Client: My target is a protein of the cold-shock DNA-binding family: MATGTVKWFNSTKGFGFIQPDNGGRDVFLHISAVERAGLAAPADGQKVSYEEQSGRDGRTSAEQLAYE

My starting design is a 79-residue minibinder: SREEAREVLREYREMVAEMRELVARYPDNEALRELLAEKVERMREVVALIGEITAEQIRTILAFDRDEFLKQFEEILNQ

The predicted pose of the binder on its target:
């Protein structure tokens, strides 16, 4: 489990990025992860917990999203 | 930059070519053709964000979309 803050989220386009609390590269947040968690679209600055999921090329995205 | 835009476009074209090749293996499967059309259009809209968000962000979104296509491609074949 990781924690961070939503840097920005564009609900019309369906994605945004999370700034991890521990530093490092921003984590991709897709609207499908928000929908699967049953949450409303996050505002910029929302504190979140999430699991990192690596894609085929090693880039990470957020899953199992929860608001703090 | 102009060079970053060219790299994004090249990666987009390579991803689309790969996805088209996979669907072409199943020419009678309408669901796969519909999936391809939907994902290619979505990815084109992401490429159109050149200059609005960073090239690295665009490449990250495109890679996610390609991976989602691959998951959905396998799901359709396993029906």
């Amino acid at each position: 489990m990781a924690t961070g803050t939503v840097k920005w989220f564009n609900s019309t386009k369906g994605f945004g990025f999370i700034q991890p609390d521990n530093g490092g590269r921003d984590v991709f947040l897709h609207i499908s992860a928000v929908e699967r968690a049953g949450l409303a679209a996050p505002a910029d600055g929302q504190k979140v917990s999430y699991e990192e999921q690596s894609g085929r090329d090693g880039r990470t995205s957020a899953e199992q999203l929860a608001y703090e | 930059s102009r060079e970053e835009a060219r790299e994004v476009l090249r990666e987009y074209r390579e991803m689309v070519a790969e996805m088209r090749e996979l669907v072409a293996r199943y020419p009678d499967n309408e669901a796969l053709r519909e999936l391809l059309a939907e994902k290619v259009e979505r990815m084109r809209e992401v490429v159109a964000l050149i200059g609005e968000i960073t090239a690295e962000q665009i490449r990250t979104i495109l890679a996610f979309d390609r991976d989602e296509f691959l998951k959905q491609f396998e799901e359709i074949l396993n029906q």

How does it sit?

Consultant: The structures and binding effects discussed here are computed predictions, not measurements. Binder helix 3 lies across aromatic residues on the target's strands, with I61 against F15, F17 and F28, T60 against F17 and F28, and F64 against F28 and H30. Binder L49 and I53 cover target F15 and W8, respectively. At the edges, binder E56 pairs with target R25 and R59, and binder D67 with target R56.

Client: Could you tell me whether the first trial, R42->W, E56->W, Q57->M and I61->Y, improves affinity?

Consultant: No, predicted affinity drops sharply, and no reliable pose emerges. The mutations remove E56's charge and add bulk where I61 meets the target's phenylalanines. Either could hurt, but their effects can't be separated.

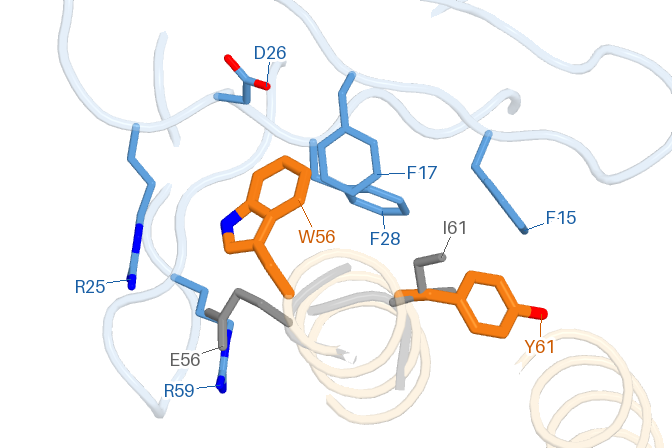
E56->W and I61->Y laid onto the earlier pose near target F15, F17, R25, F28 and R59, with old side chains gray, new ones orange and target residues blue. Each close-up shows one of several predicted models, with close polar atoms joined by dashes; the text follows the consensus of the predictions, so the two can differ.

Client: What happens to binding with I61->M alone?

Consultant: It likely falls a long way, and the binder's placement becomes uncertain. Methionine is hydrophobic too, so I infer that target F15, F17 and F28 prefer isoleucine's compact, branched shape.

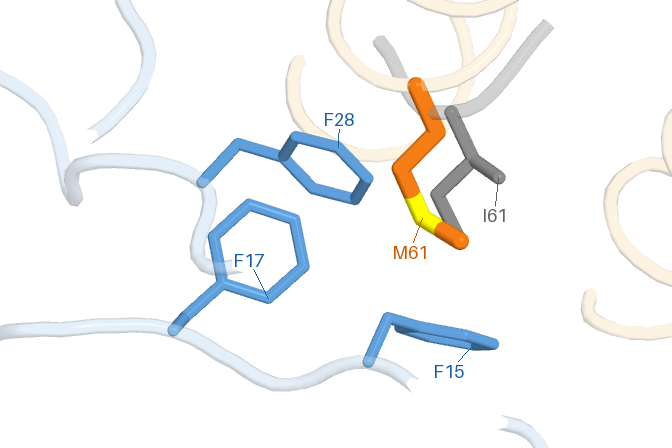
I61->M beside target F15, F17 and F28.

Client: Is D65->Y stronger or weaker than the parent sequence, still our starting design?

Consultant: Much stronger, by prediction. D65 has no lasting contact, whereas tyrosine rests against target H30 and hydrogen-bonds to it, plausibly extending the aromatic interface. Binder V46 also gains contact with target F15, while binder R42 loses its hydrogen bond to the target's K13 backbone. This becomes the parent sequence.

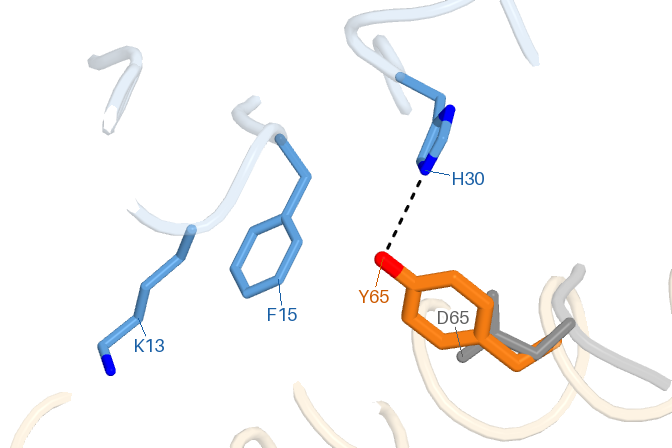
D65->Y with target K13, F15 and H30.

Client: Do V46->I, E56->H, I61->L and L70->I improve affinity?

Consultant: No, computed affinity drops steeply, with no dependable pose. The hydrophobic swaps look mild, but reshape side chains touching the target's phenylalanines and R56. Histidine also gives up the negative charge facing target R59. Any of these may contribute.

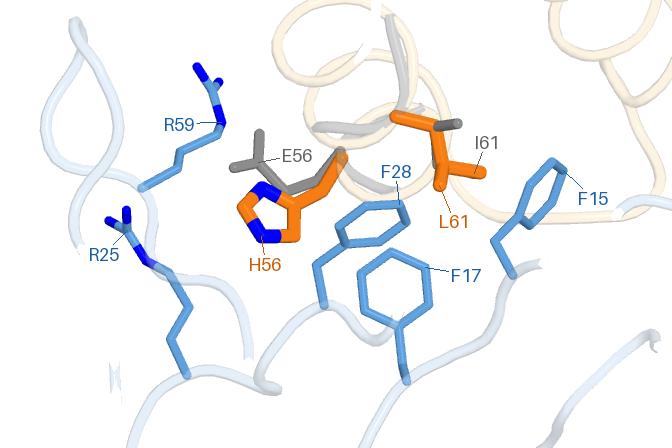
I61->L and E56->H overlaid on the earlier pose, with target F15, F17, R25, F28 and R59.

Client: What happens with the binder mutation R59->L?

Consultant: Binding likely stays put. Arginine and leucine both only graze the target's own R59, which may be why removing the like charge achieves little. The parent sequence stays.

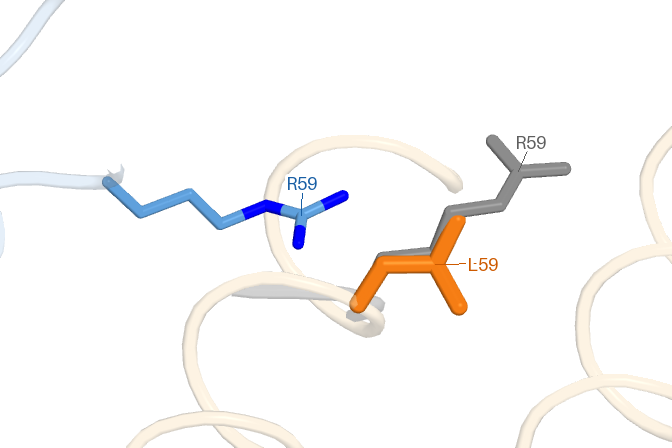
Binder R59->L beside target R59.

Client: Is the variant with L49->R, Q57->E, T60->M and F64->K stronger or weaker?

Consultant: Far weaker in the predictions, and it can't be placed reliably. In the parent sequence, L49 lies against target K13 and F15, and F64 against target F28 and H30. Positive charges probably suit those spots poorly, though the other mutations could also disturb packing on target F17.

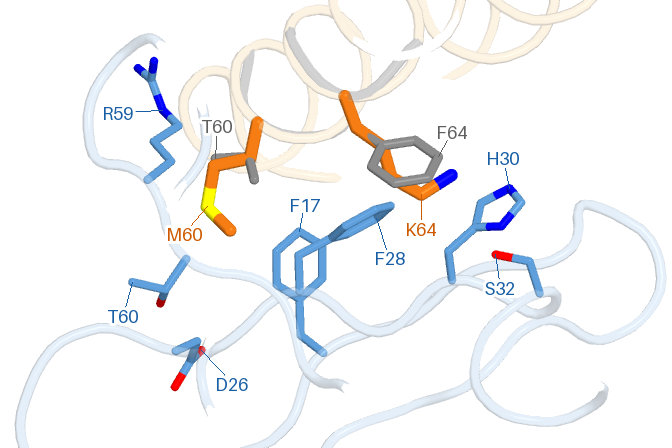
T60->M and F64->K overlaid on the earlier pose, near target F17, F28, H30 and R59.

Client: Would R42->A, R59->L, I61->M and Q72->R raise affinity?

Consultant: No, expected affinity falls heavily. M61 still reaches the phenylalanines and binder F64 gains target S61, but binder V46, L49 and T60 lose their packing on target F15, K13 and F28, respectively. I suspect I61->M, given its earlier result and how little the other mutated positions touch.

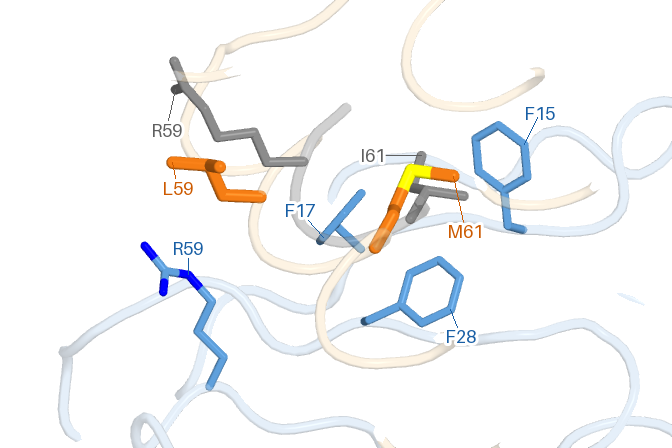
I61->M and R59->L with target F15, F17, F28 and R59.

Client: What does I61->M do alone, now that Y65 is present?

Consultant: Binding likely goes far down. Isoleucine's fit against the phenylalanines gives way to an uncertain pose, so Y65 apparently can't compensate.

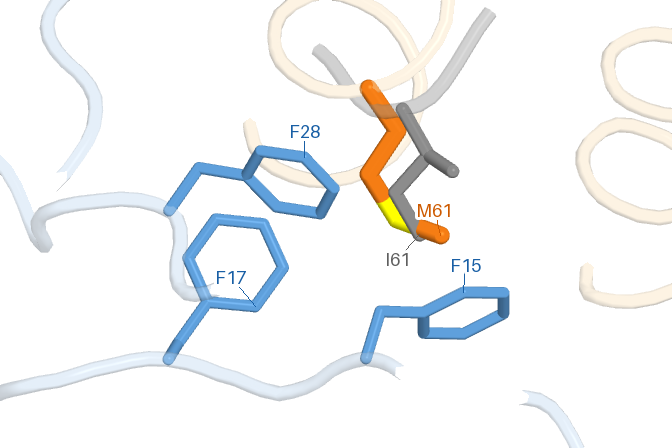
I61->M near target F15, F17 and F28.

Client: Is E56->D stronger or weaker than the parent sequence?

Consultant: Neither, it is predicted to be about on par. E56 forms a salt bridge with target R59, and the shorter aspartate engages target R25 as well. That brings no evident benefit, so the parent sequence is unchanged.

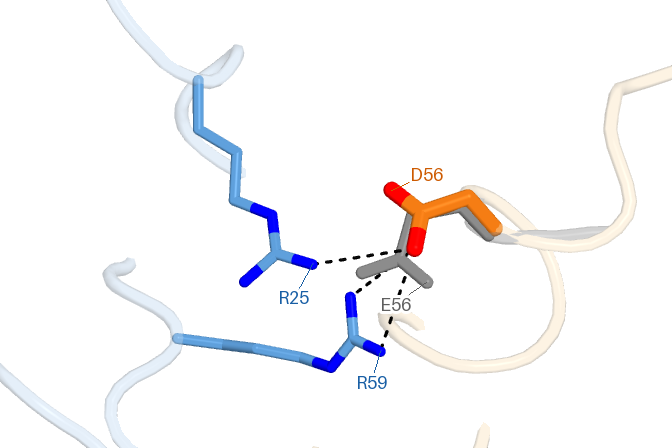
E56->D with target R25 and R59.

Client: Can you tell me whether V46->T, R59->N, F64->Q and Y65->F improve affinity?

Consultant: No, modelled affinity drops greatly, leaving no trustworthy pose. Glutamine removes the ring that meets target F28 and H30, phenylalanine lacks Y65's hydrogen-bonding hydroxyl, and threonine adds polarity beside target F15. This trial doesn't isolate a cause.

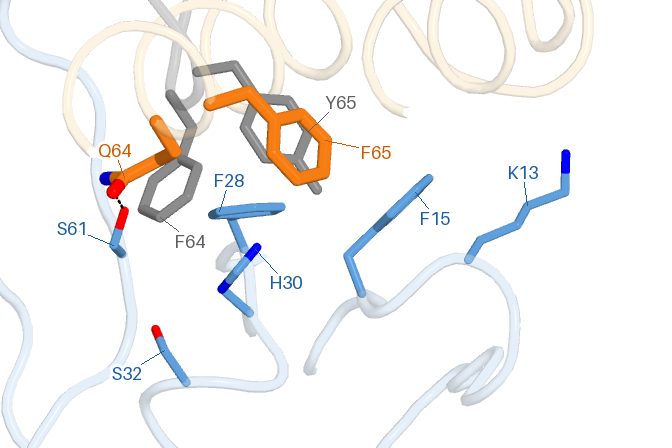
F64->Q and Y65->F near target F15, F28 and H30.

Client: What happens with I50->M and I61->M together?

Consultant: Binding likely declines sharply, with the pose unresolved. Binder I50 sits in a loop without steady target contact, so losing I61's fit on the phenylalanines could be explanation enough.

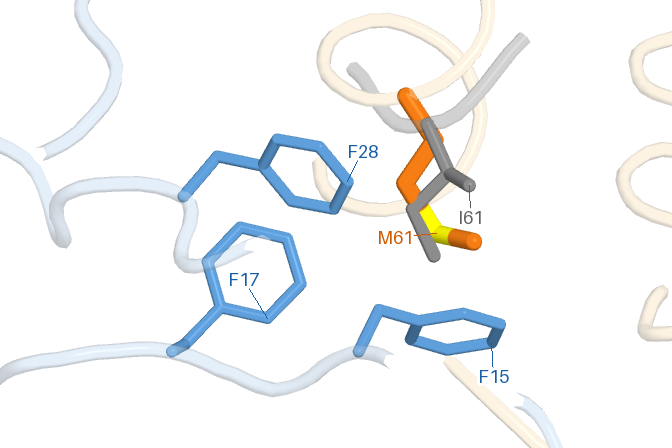
I61->M alongside target F15, F17 and F28.

Client: Do E56->D, R59->L, T60->S and A63->S make a stronger or weaker binder?

Consultant: Stronger, as predicted binding goes. A63 only brushes the target, whereas S63 hydrogen-bonds to target D57. S60 gives up packing on target F28 and R59 but keeps the F17 contact and the hydrogen bond to R59. D56 pairs with target R25 and R59. Since E56->D and R59->L are each neutral alone, the serines or the combination probably matter. All four enter the parent sequence.

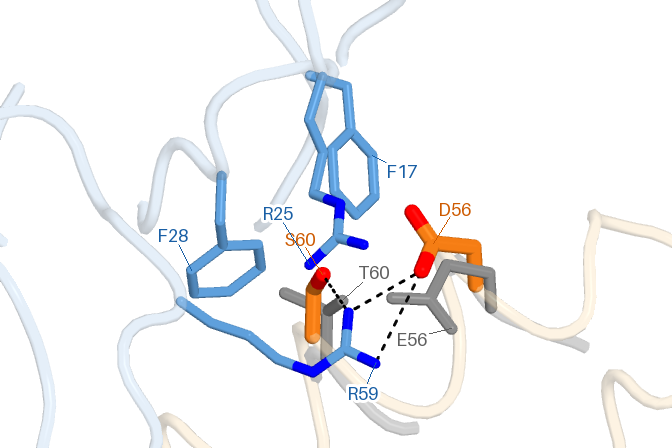
T60->S and E56->D with target F17, R25, F28 and R59.

Client: Does I61->M improve affinity in this parent sequence?

Consultant: No, predicted affinity is far lower. Methionine touches the same phenylalanines, but binder V46 loses target F15 and binder S60 loses target F17. The longer side chain may unsettle its neighbours.

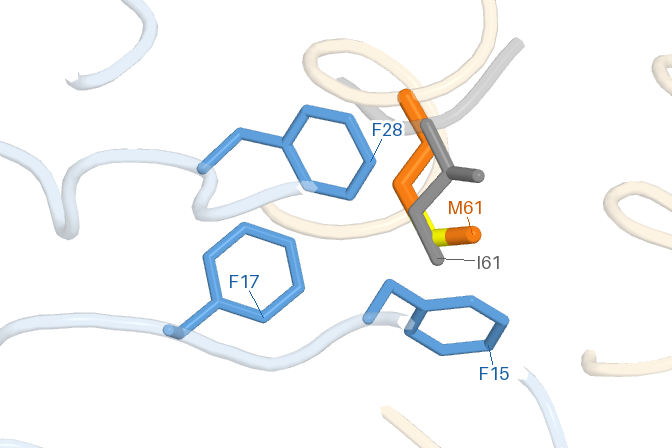
I61->M facing target F15, F17 and F28.

Client: What becomes of binding with R42->Q, L59->Y, I61->F and Y65->F?

Consultant: It likely drops a great deal, and no clear pose emerges. A ring at position 61 may crowd the target's phenylalanines. However, the mutations also alter R42, here bonded to the target's K13 backbone, and Y65, which lies against target H30.

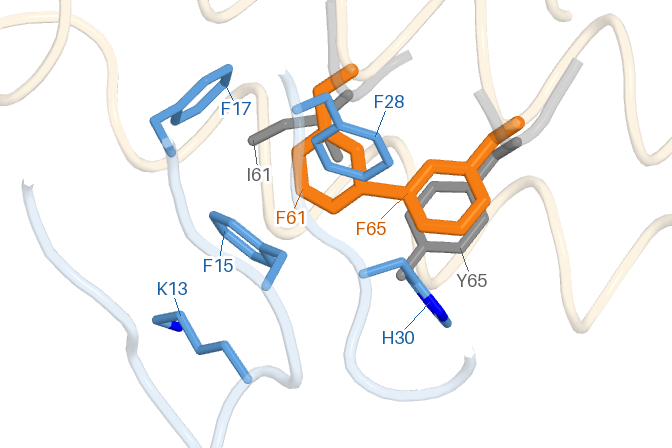
I61->F and Y65->F with target K13, F15, F17, F28 and H30.

Client: Is Q57->K with S63->H stronger or weaker?

Consultant: Much weaker, by prediction, with uncertain placement. Lysine introduces charge where Q57 rests on target F17, and histidine may be too large to reproduce S63's hydrogen bond to target D57. Either could be responsible.

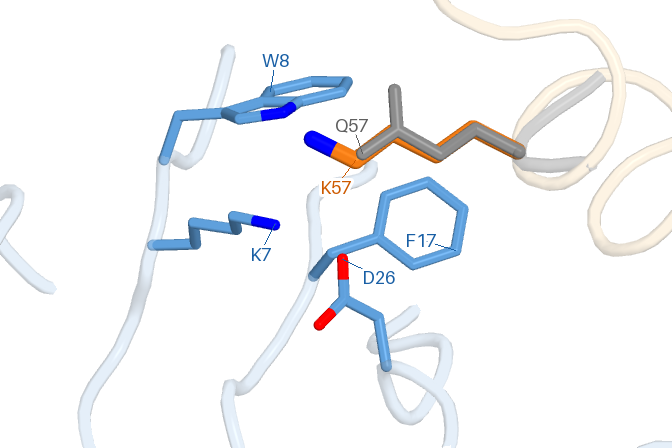
Q57->K laid onto the earlier pose, with target K7, W8, F17 and D26.

Client: Do M15->K and V46->A improve affinity?

Consultant: Yes, computed affinity improves. M15, on helix 1, has no stable target contact, but lysine forms a salt bridge with target D57. Alanine gives up V46's contact with target F15, while binder L59 and S63 settle against target R59 and D57, respectively. The new charge pair is a plausible cause, though it isn't isolated. Both mutations carry forward.

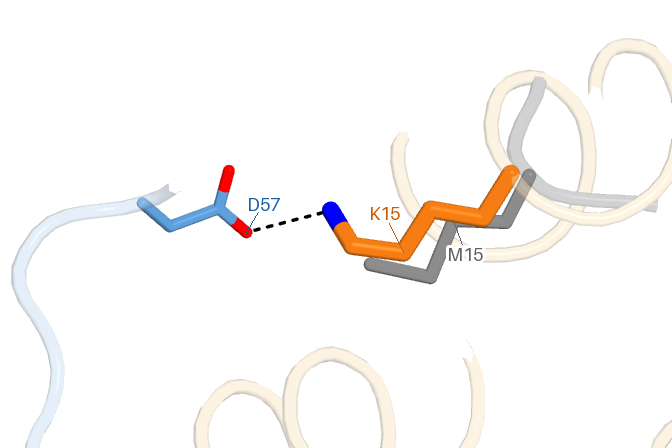
M15->K beside target D57.

Client: What happens in the variant with D56->Q and I61->K?

Consultant: Binding likely falls steeply, without a credible pose. Glutamine cannot keep D56's salt bridges to target R25 and R59, and lysine would put a charge among the phenylalanines that I61 covers. Both seem costly.

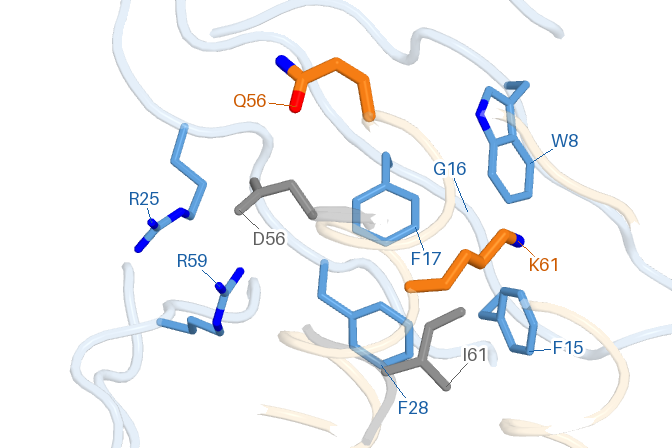
I61->K and D56->Q near target F15, F17, R25, F28 and R59.

Client: Which design is best overall?

Consultant: The one carrying M15->K, V46->A, E56->D, R59->L, T60->S, A63->S and D65->Y, which is predicted to bind far better than the start: SREEAREVLREYREKVAEMRELVARYPDNEALRELLAEKVERMREAVALIGEITADQILSILSFYRDEFLKQFEEILNQ

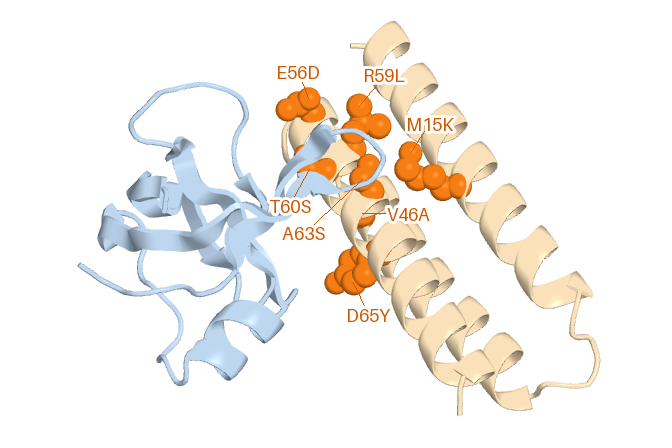
The whole final complex, with the target pale blue, the binder pale orange and side chains that differ from the start as orange spheres.

Client: So what does this target want from a binder?

Consultant: The predictions favor a helix fitted closely to its aromatic face. That means isoleucine at binder position 61, against target F15, F17 and F28, with aromatic rings at 64 and 65 around target H30. Y65 is the only gain traced to a single mutation. Binder L49, I53 and Q57 supply the surrounding packing.

At the rim, they favor complementary polar groups: an acid at binder position 56 for target R25 and R59, small hydroxyl side chains at 60 and 63 for target R59 and D57, and lysine at 15 for target D57. Those preferences rest largely on combined mutations.

They argue most clearly against methionine at 61, and every combination replacing that isoleucine also fares badly. More tentatively, avoid adding charges against the aromatic face, removing the ring at 64 or losing the acid at 56.